An exposed phenylalanine, on a helical stretch rich in methionine, marks this site on an FAD/FMN-containing dehydrogenase from Sulfuriferula.

Target sequence: MKISSLFISLFAGLTLNVAAAADLLKTGDELPKLTLTDQFDKAGAIPTATKLIVFMADPTAGRMIVSYIDSKSSAWLAQKHAVILSDIHKMPAMMKLFAFPELRSKFYSIILGREEADLAMFPHQKSCATVLATQANTITTIQYACSEKELSVQMEAH

Starting minibinder, 92 residues: PSRAELVAQLQEAIDRLKAAHDRLYGIVPEGHQPEMQAIQEQLTDEEADAAEVALSGEDPNAVSKARIEQLIAKLRRLEGQLRDLTARIEAQ

A model of the two together, with the target as the first chain:
């Protein structure tokens, strides 16, 4: 009798064994709570009302996202409930120095991953933007845009 | 100089350094790439982050005027090193 209770407890413990290692975000996951800053050194987080996240992890993705978003307005970005994330932890110091004046010229906030762990959970593909659709703090789709046209289609579908 | 003047000088030093870097990058032969990289690596992440904070304006006093002057001086020295390397390559 007590042996069966012990085994039931072990199985319950195994069902609580969510992946503890550095798992990438996937469809169905809750968004992480971020305590980062943007390029203006202002506190940056993902609001619970967010519907769209655009993530860049390399210079090619960054140029594509910036080129597309620069053609829009603050009202358009707000209407999309969009958040822009950029992982810069691998960027060499001199390249960061050159990039910051351009980043601060933007009418919109870019939340920066400055340390290795800051945005490590976000999936990405080389030279592509990552586009995450979200609803009620939960990821509903993850797509990759490897051209500005693909990025436009994916963001406008939302 | 005022903080505003120092911030403007910091921005100009960054712009000049970028121009010198881009010019050298476009002409540097393989045999000189280690020397260019050694110049690039003299700038630390801490120094780049301090310059970003000074230019952001969110907390303008987070970086002292003396620190801004030190950053400007370092960036001008790195510009000079990149320009000197360019001149040596062009003389070959």
């Amino acid at each position: 009798m007590k042996i069966s209770s012990l085994f039931i407890s072990l199985f319950a413990g195994l069902t609580l064994n969510v992946a503890a290692a550095a798992d990438l975000l996937k469809t169905g996951d809750e968004l992480p709570k971020l305590t980062l800053t943007d390029q203006f050194d202002k506190a940056g987080a993902i609001p619970t009302a967010t519907k769209l996240i655009v993530f860049m992890a390399d210079p090619t993705a960054g140029r594509m996202i910036v080129s597309y978003i620069d053609s829009k307005s603050s009202a358009w970005l707000a209407q999309k409930h969009a958040v822009i994330l950029s992982d810069i932890h691998k960027m060499p110091a001199m390249m960061k120095l050159f990039a910051f004046p351009e980043l601060r010229s933007k009418f919109y906030s870019i939340i920066l991953g400055r340390e290795e762990a800051d945005l490590a959970m976000f999936p990405h593909q080389k030279s592509c933007a990552t586009v995450l659709a979200t609803q009620a703090n939960t990821i509903t789709t993850i797509q990759y845009a490897c051209s500005e046209k693909e990025l436009s289609v994916q963001m406008e579908a939302h | 100089p005022s903080r505003a003047e120092l911030v403007a000088q910091l921005q100009e030093a960054i712009d000049r350094l970028k121009a010198a870097h881009d010019r050298l990058y476009g002409i540097v032969p393989e045999g000189h790439q280690p020397e260019m990289q050694a110049i690039q690596e003299q700038l630390t992440d801490e120094e780049a982050d301090a310059a970003e904070v000074a230019l952001s304006g969110e907390d303008p006093n987070a970086v002292s005027k003396a620190r801004i002057e030190q950053l400007i001086a370092k960036l001008r020295r790195l510009e000079g090193q990149l320009r000197d390397l360019t001149a040596r390559i062009e003389a070959q």

All structures here are models, and the binding outcomes are computed from them, not measured.

That phenylalanine is the target's F98, flanked by M94, M95 and L97, with positively charged K96 and R104 nearby. Every swap is in the binder, and each trial is compared with the running best, initially the starting design.

Q: Would I regret ordering H21Y with T44R?

A: Probably; predicted binding gets far worse. H21, in helix 1, lies against the target's M95 and F98, while loop residue T44 grazes its A93. Both replacements are bulkier and may crowd the interface, but the variant finds no reliable pose to confirm this.

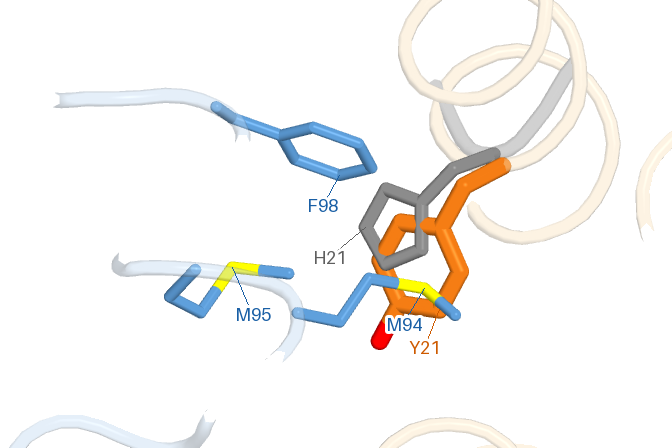
H21Y near target M94, M95 and F98, with the old side chain gray, the new one orange and the target blue. These views use one predicted model apiece and draw its polar contacts as dashes; the text follows the consensus of the predictions, so the two can differ.

Q: Do I14Y and D45S compromise recognition of the target?

A: No, predicted recognition improves, and this becomes the running best. In helix 1, I14 rests on target L97; tyrosine keeps that contact, reaches F98 and hydrogen-bonds to the L97 backbone. In helix 3, serine gives up D45's salt bridge to target K96. The binder shifts, bringing its Y25 onto M95 and taking its L43 and L75 off L97. Tyrosine's ring and hydroxyl plausibly outweigh the losses, though neither swap is tested alone.

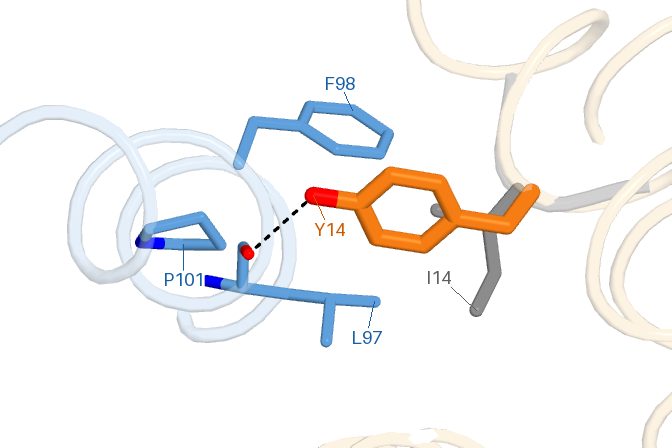
I14Y beside target L97, F98 and P101.

Q: Do Q40S and L78I improve binding?

A: No, predicted binding is worse. Q40, in helix 2, spans target P92, M94 and M95, whereas short serine reaches only M94. Position 78, in helix 4, touches M94 either way. Binder Y25 also leaves M95, and the thinner packing seems to outweigh new polar bonds to target K96.

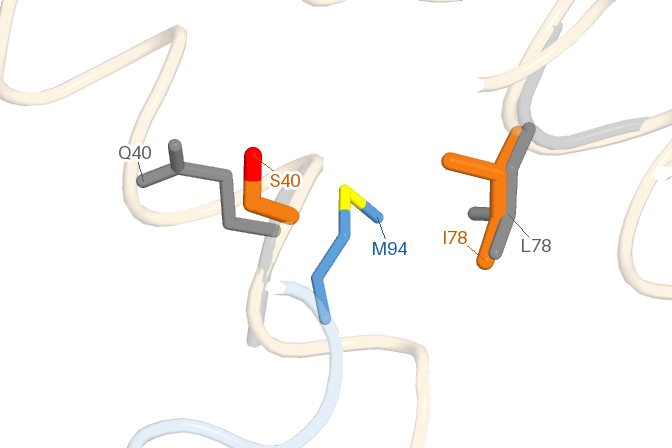
Q40S and L78I around target M94.

Q: What is the binding consequence of S45E with R77S?

A: Greatly reduced binding is predicted, with no dependable pose. S45 only brushes target A93, and R77, in helix 4, has no lasting hold on the target. Glutamate would seem to suit nearby target K96, so the contacts leave this result unexplained.

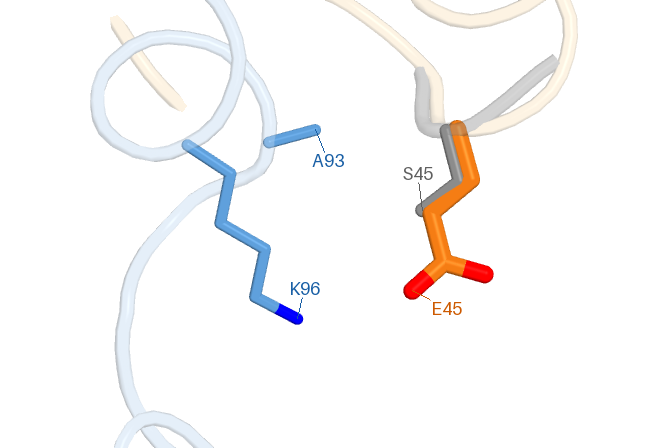
S45E near target A93 and K96.

Q: Suppose L17E and I39T go in. What happens to binding?

A: Predicted binding falls sharply, and the model cannot place the binder with confidence. L17, in helix 1, nestles against target M94 and F98, while I39, in helix 2, skims M94. Burying a charge among those greasy side chains is the likelier problem, though threonine may contribute.

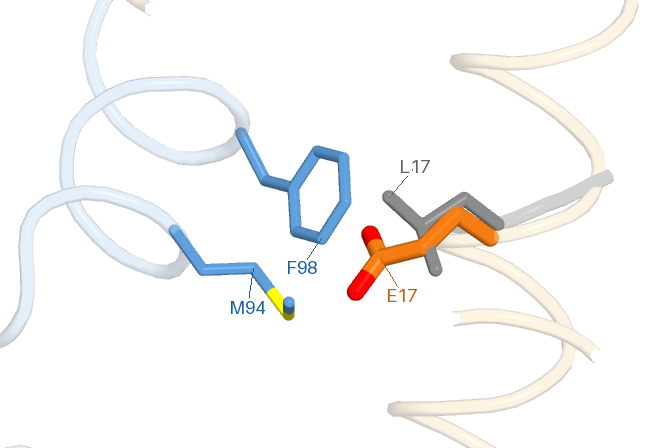
L17E near target M94 and F98.

Q: Would I regret ordering I39K with E52D?

A: Probably; predicted binding is far worse, with no trustworthy pose. E52, in helix 3, forms a salt bridge with target R104, which the shorter aspartate may struggle to reach. Lysine at 39 would also put a charge beside the target's hydrophobic M94.

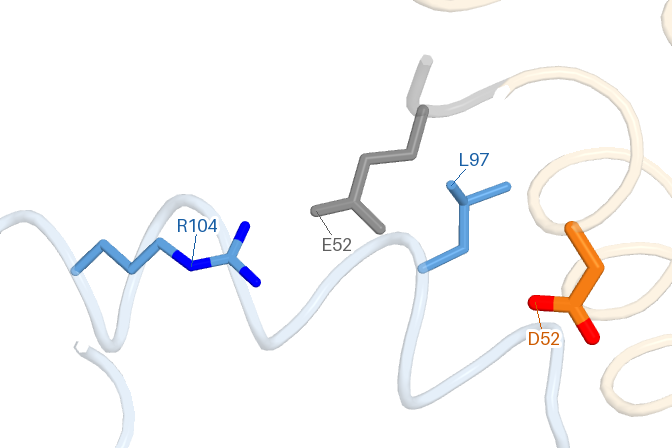
E52D near target L97 and R104.

Q: Do I39Y and S45I compromise recognition?

A: Yes, predicted recognition suffers badly, and no convincing pose emerges. I39 and S45 make only glancing contact with target M94 and A93, respectively. Larger side chains might fit poorly there, but such light contacts explain little.

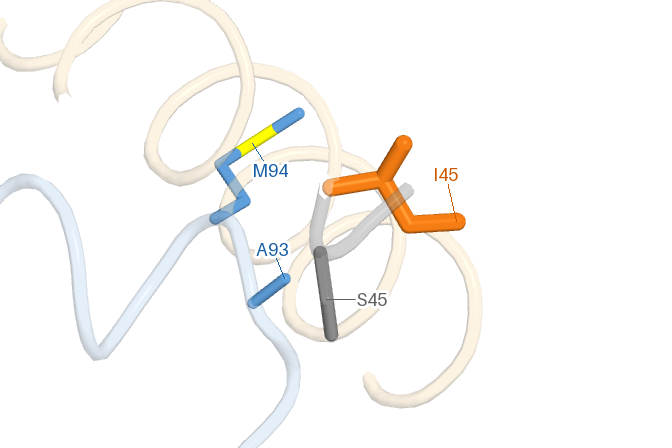
S45I near target A93 and M94.

Q: Do S45E and A51V improve binding?

A: Yes, predicted binding improves, and both swaps enter the running best. Glutamate lies against target A93 and restores a salt bridge to K96. In helix 3, A51 makes no stable contact, but valine reaches target L97, adding hydrophobic packing. Since S45E fares badly alongside R77S, its partner swap evidently matters, and the gain belongs to the pair.

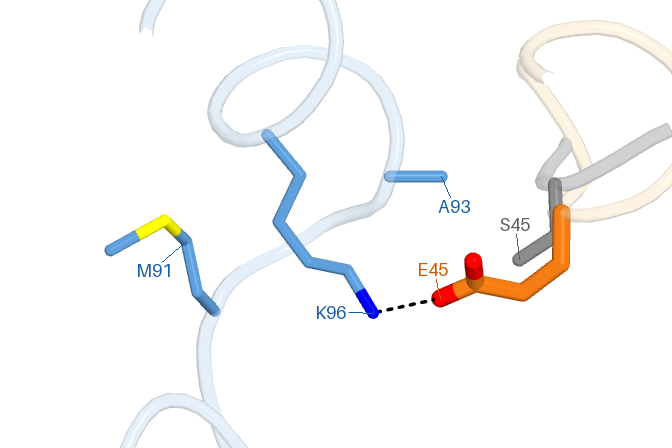
S45E beside target M91, A93 and K96.

Q: What is the binding consequence of H21N with E30G?

A: Reduced binding is predicted. H21 now touches target M94 and F98, and the smaller asparagine keeps only F98. Position 30, in helix 2, goes from no regular contact to grazing target S127. Lost cover over M94 may be the cost, although glycine can also loosen a helix.

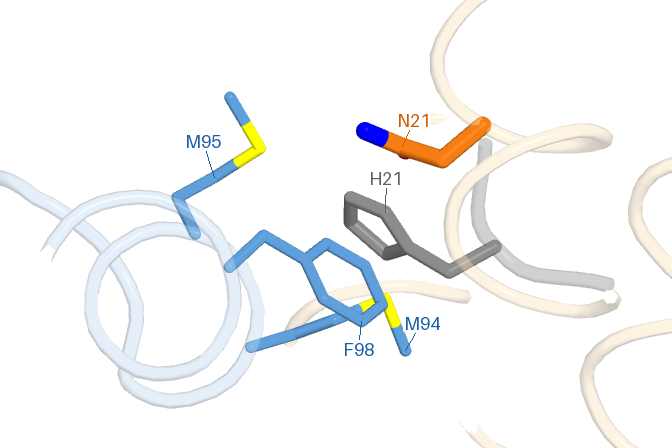
H21N beside target M94, M95 and F98.

Q: Suppose K65E and A73R go in. What happens to binding?

A: Predicted binding stays about the same, and the swaps are not kept. Both sit in helix 4 and make no sustained target contact before or after, which probably explains why the charge changes are tolerated.

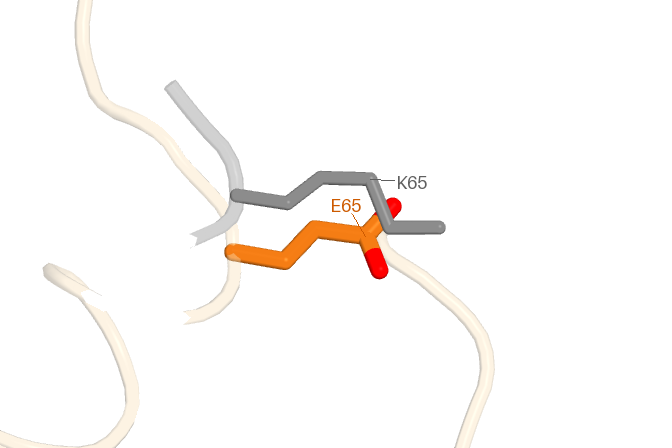
K65E, with no target residue close enough to draw.

Q: Would I regret ordering E45K with V51T?

A: Probably; predicted binding gets far worse, without a reliable pose. Lysine replaces the acid paired with target K96, inviting repulsion. Threonine resembles valine in shape but would bring a hydroxyl to the target's nonpolar L97. Either could hurt.

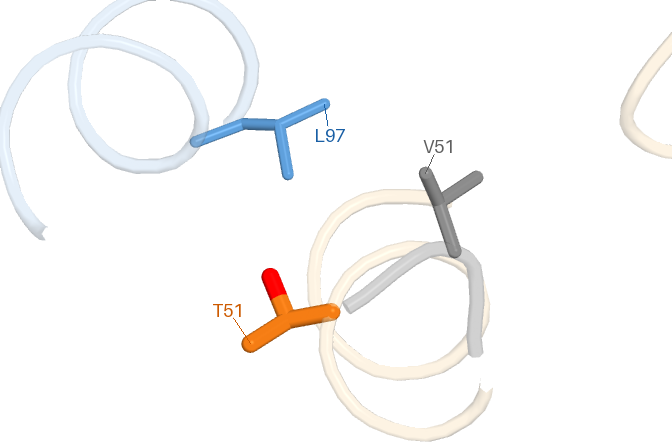
V51T near target L97.

Q: Do H21R and E52Q compromise recognition?

A: Yes, predicted recognition is weaker. Arginine preserves histidine's contacts with target M94 and F98, but binder Y25 comes off M95. Neutral glutamine loses E52's salt bridge and only brushes target L97 and R104. The missing charge pair is a plausible cause.

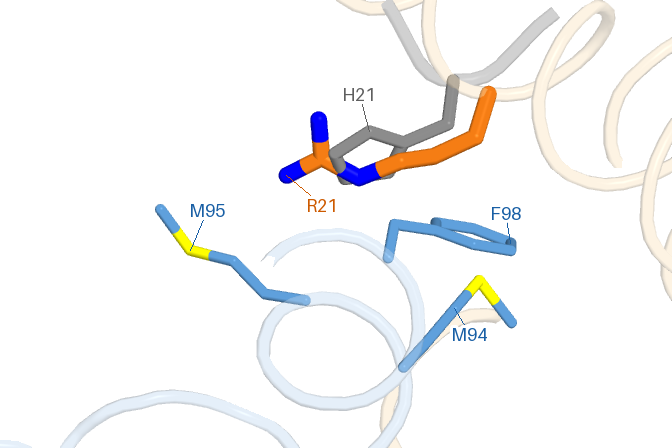
H21R beside target M94, M95 and F98.

Q: Do Y14M and H21I improve binding?

A: No, predicted binding is far worse. Methionine still touches target L97 and F98 but has no hydroxyl for Y14's backbone hydrogen bond. Isoleucine at 21 keeps F98 and loses M94. Being hydrophobic is apparently not enough for this pair of positions.

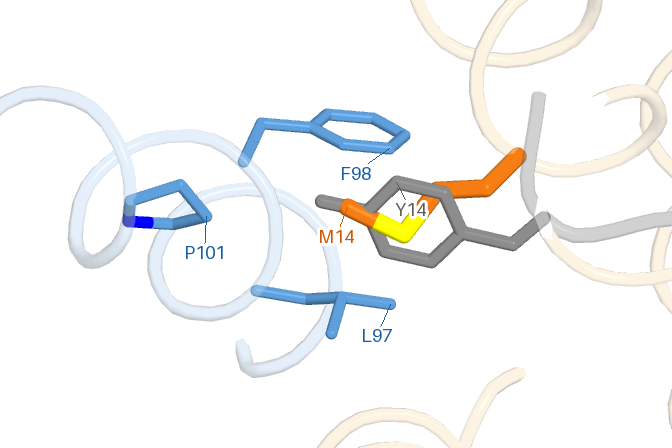
Y14M beside target L97, F98 and P101.

Q: What is the binding consequence of H21N with E52L?

A: Reduced binding is predicted. Asparagine again loses target M94, and binder Y25 leaves M95. Leucine trades E52's salt bridge with R104 for packing on target L97, F100 and P101. That packing does not rescue the pair, but H21N appears in another weaker variant, so leucine's own effect is unclear.

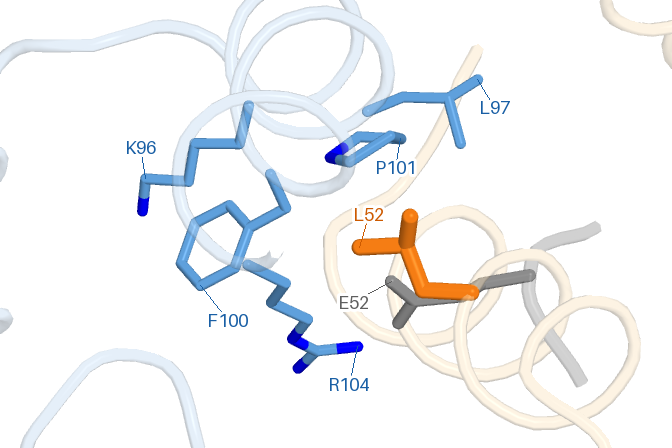
E52L among target K96, L97, F100, P101 and R104.

Q: Suppose K18S and L78V go in. What happens to binding?

A: Predicted binding decreases. Position 18, in helix 1, still meets target F98, and position 78 still meets M94, but both side chains are smaller and presumably cover less. Binder Q40 also loses M94, while binder A48 gains L97.

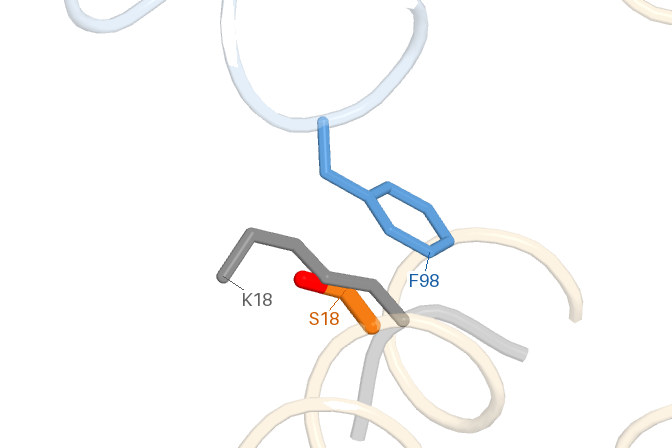
K18S beside target F98.

Q: Would I regret ordering K18P with E45Q?

A: Probably; predicted binding gets far worse. Glutamine stays on target A93 but loses the salt bridge to K96. Proline still touches F98, yet may distort helix 1. Consistent with that, binder Y14 loses F98, H21 slides from M94 to M95, and Y25 leaves M95.

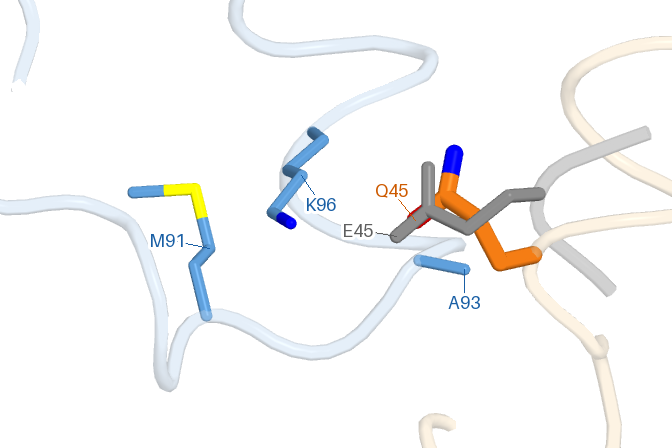
E45Q beside target M91, A93 and K96.

The best design overall comes from the S45E and A51V trial and differs from the start by I14Y, D45E and A51V. Its modelled interface is confident, and its predicted binding is far better than the starting design's.

Final sequence: PSRAELVAQLQEAYDRLKAAHDRLYGIVPEGHQPEMQAIQEQLTEEEADAVEVALSGEDPNAVSKARIEQLIAKLRRLEGQLRDLTARIEAQ

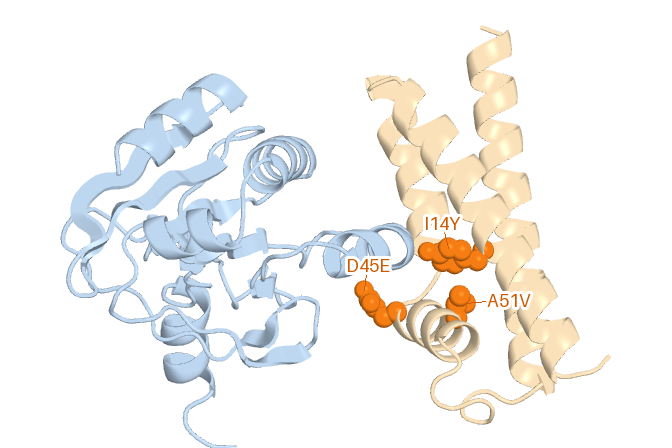
The final complex, with the target pale blue, the binder pale orange and the side chains changed from the start as orange spheres.

The predictions favor close packing over the target's M94, M95, L97 and F98, with acids at the edge. Because swaps come in pairs, preferences for single positions are inferences.

On binder helix 1, they favor tyrosine at 14 for packing and a backbone hydrogen bond, hydrophobic leucine at 17, long lysine at 18, histidine at 21 and tyrosine at 25. Binder Q40, L43 and L78 complete the cover of target M94. On helix 3, they favor small nonpolar residues, A48 against target A93 and V51 against L97, with glutamates at 45 and 52 facing target K96 and R104.

The models suggest avoiding charge at 17, proline in helix 1, shorter side chains at 18 and 40, and positive charge opposite K96. Every variant that replaces H21, I39 or E52 is also predicted to bind worse, whereas positions 65 and 73, away from the interface, appear to tolerate change.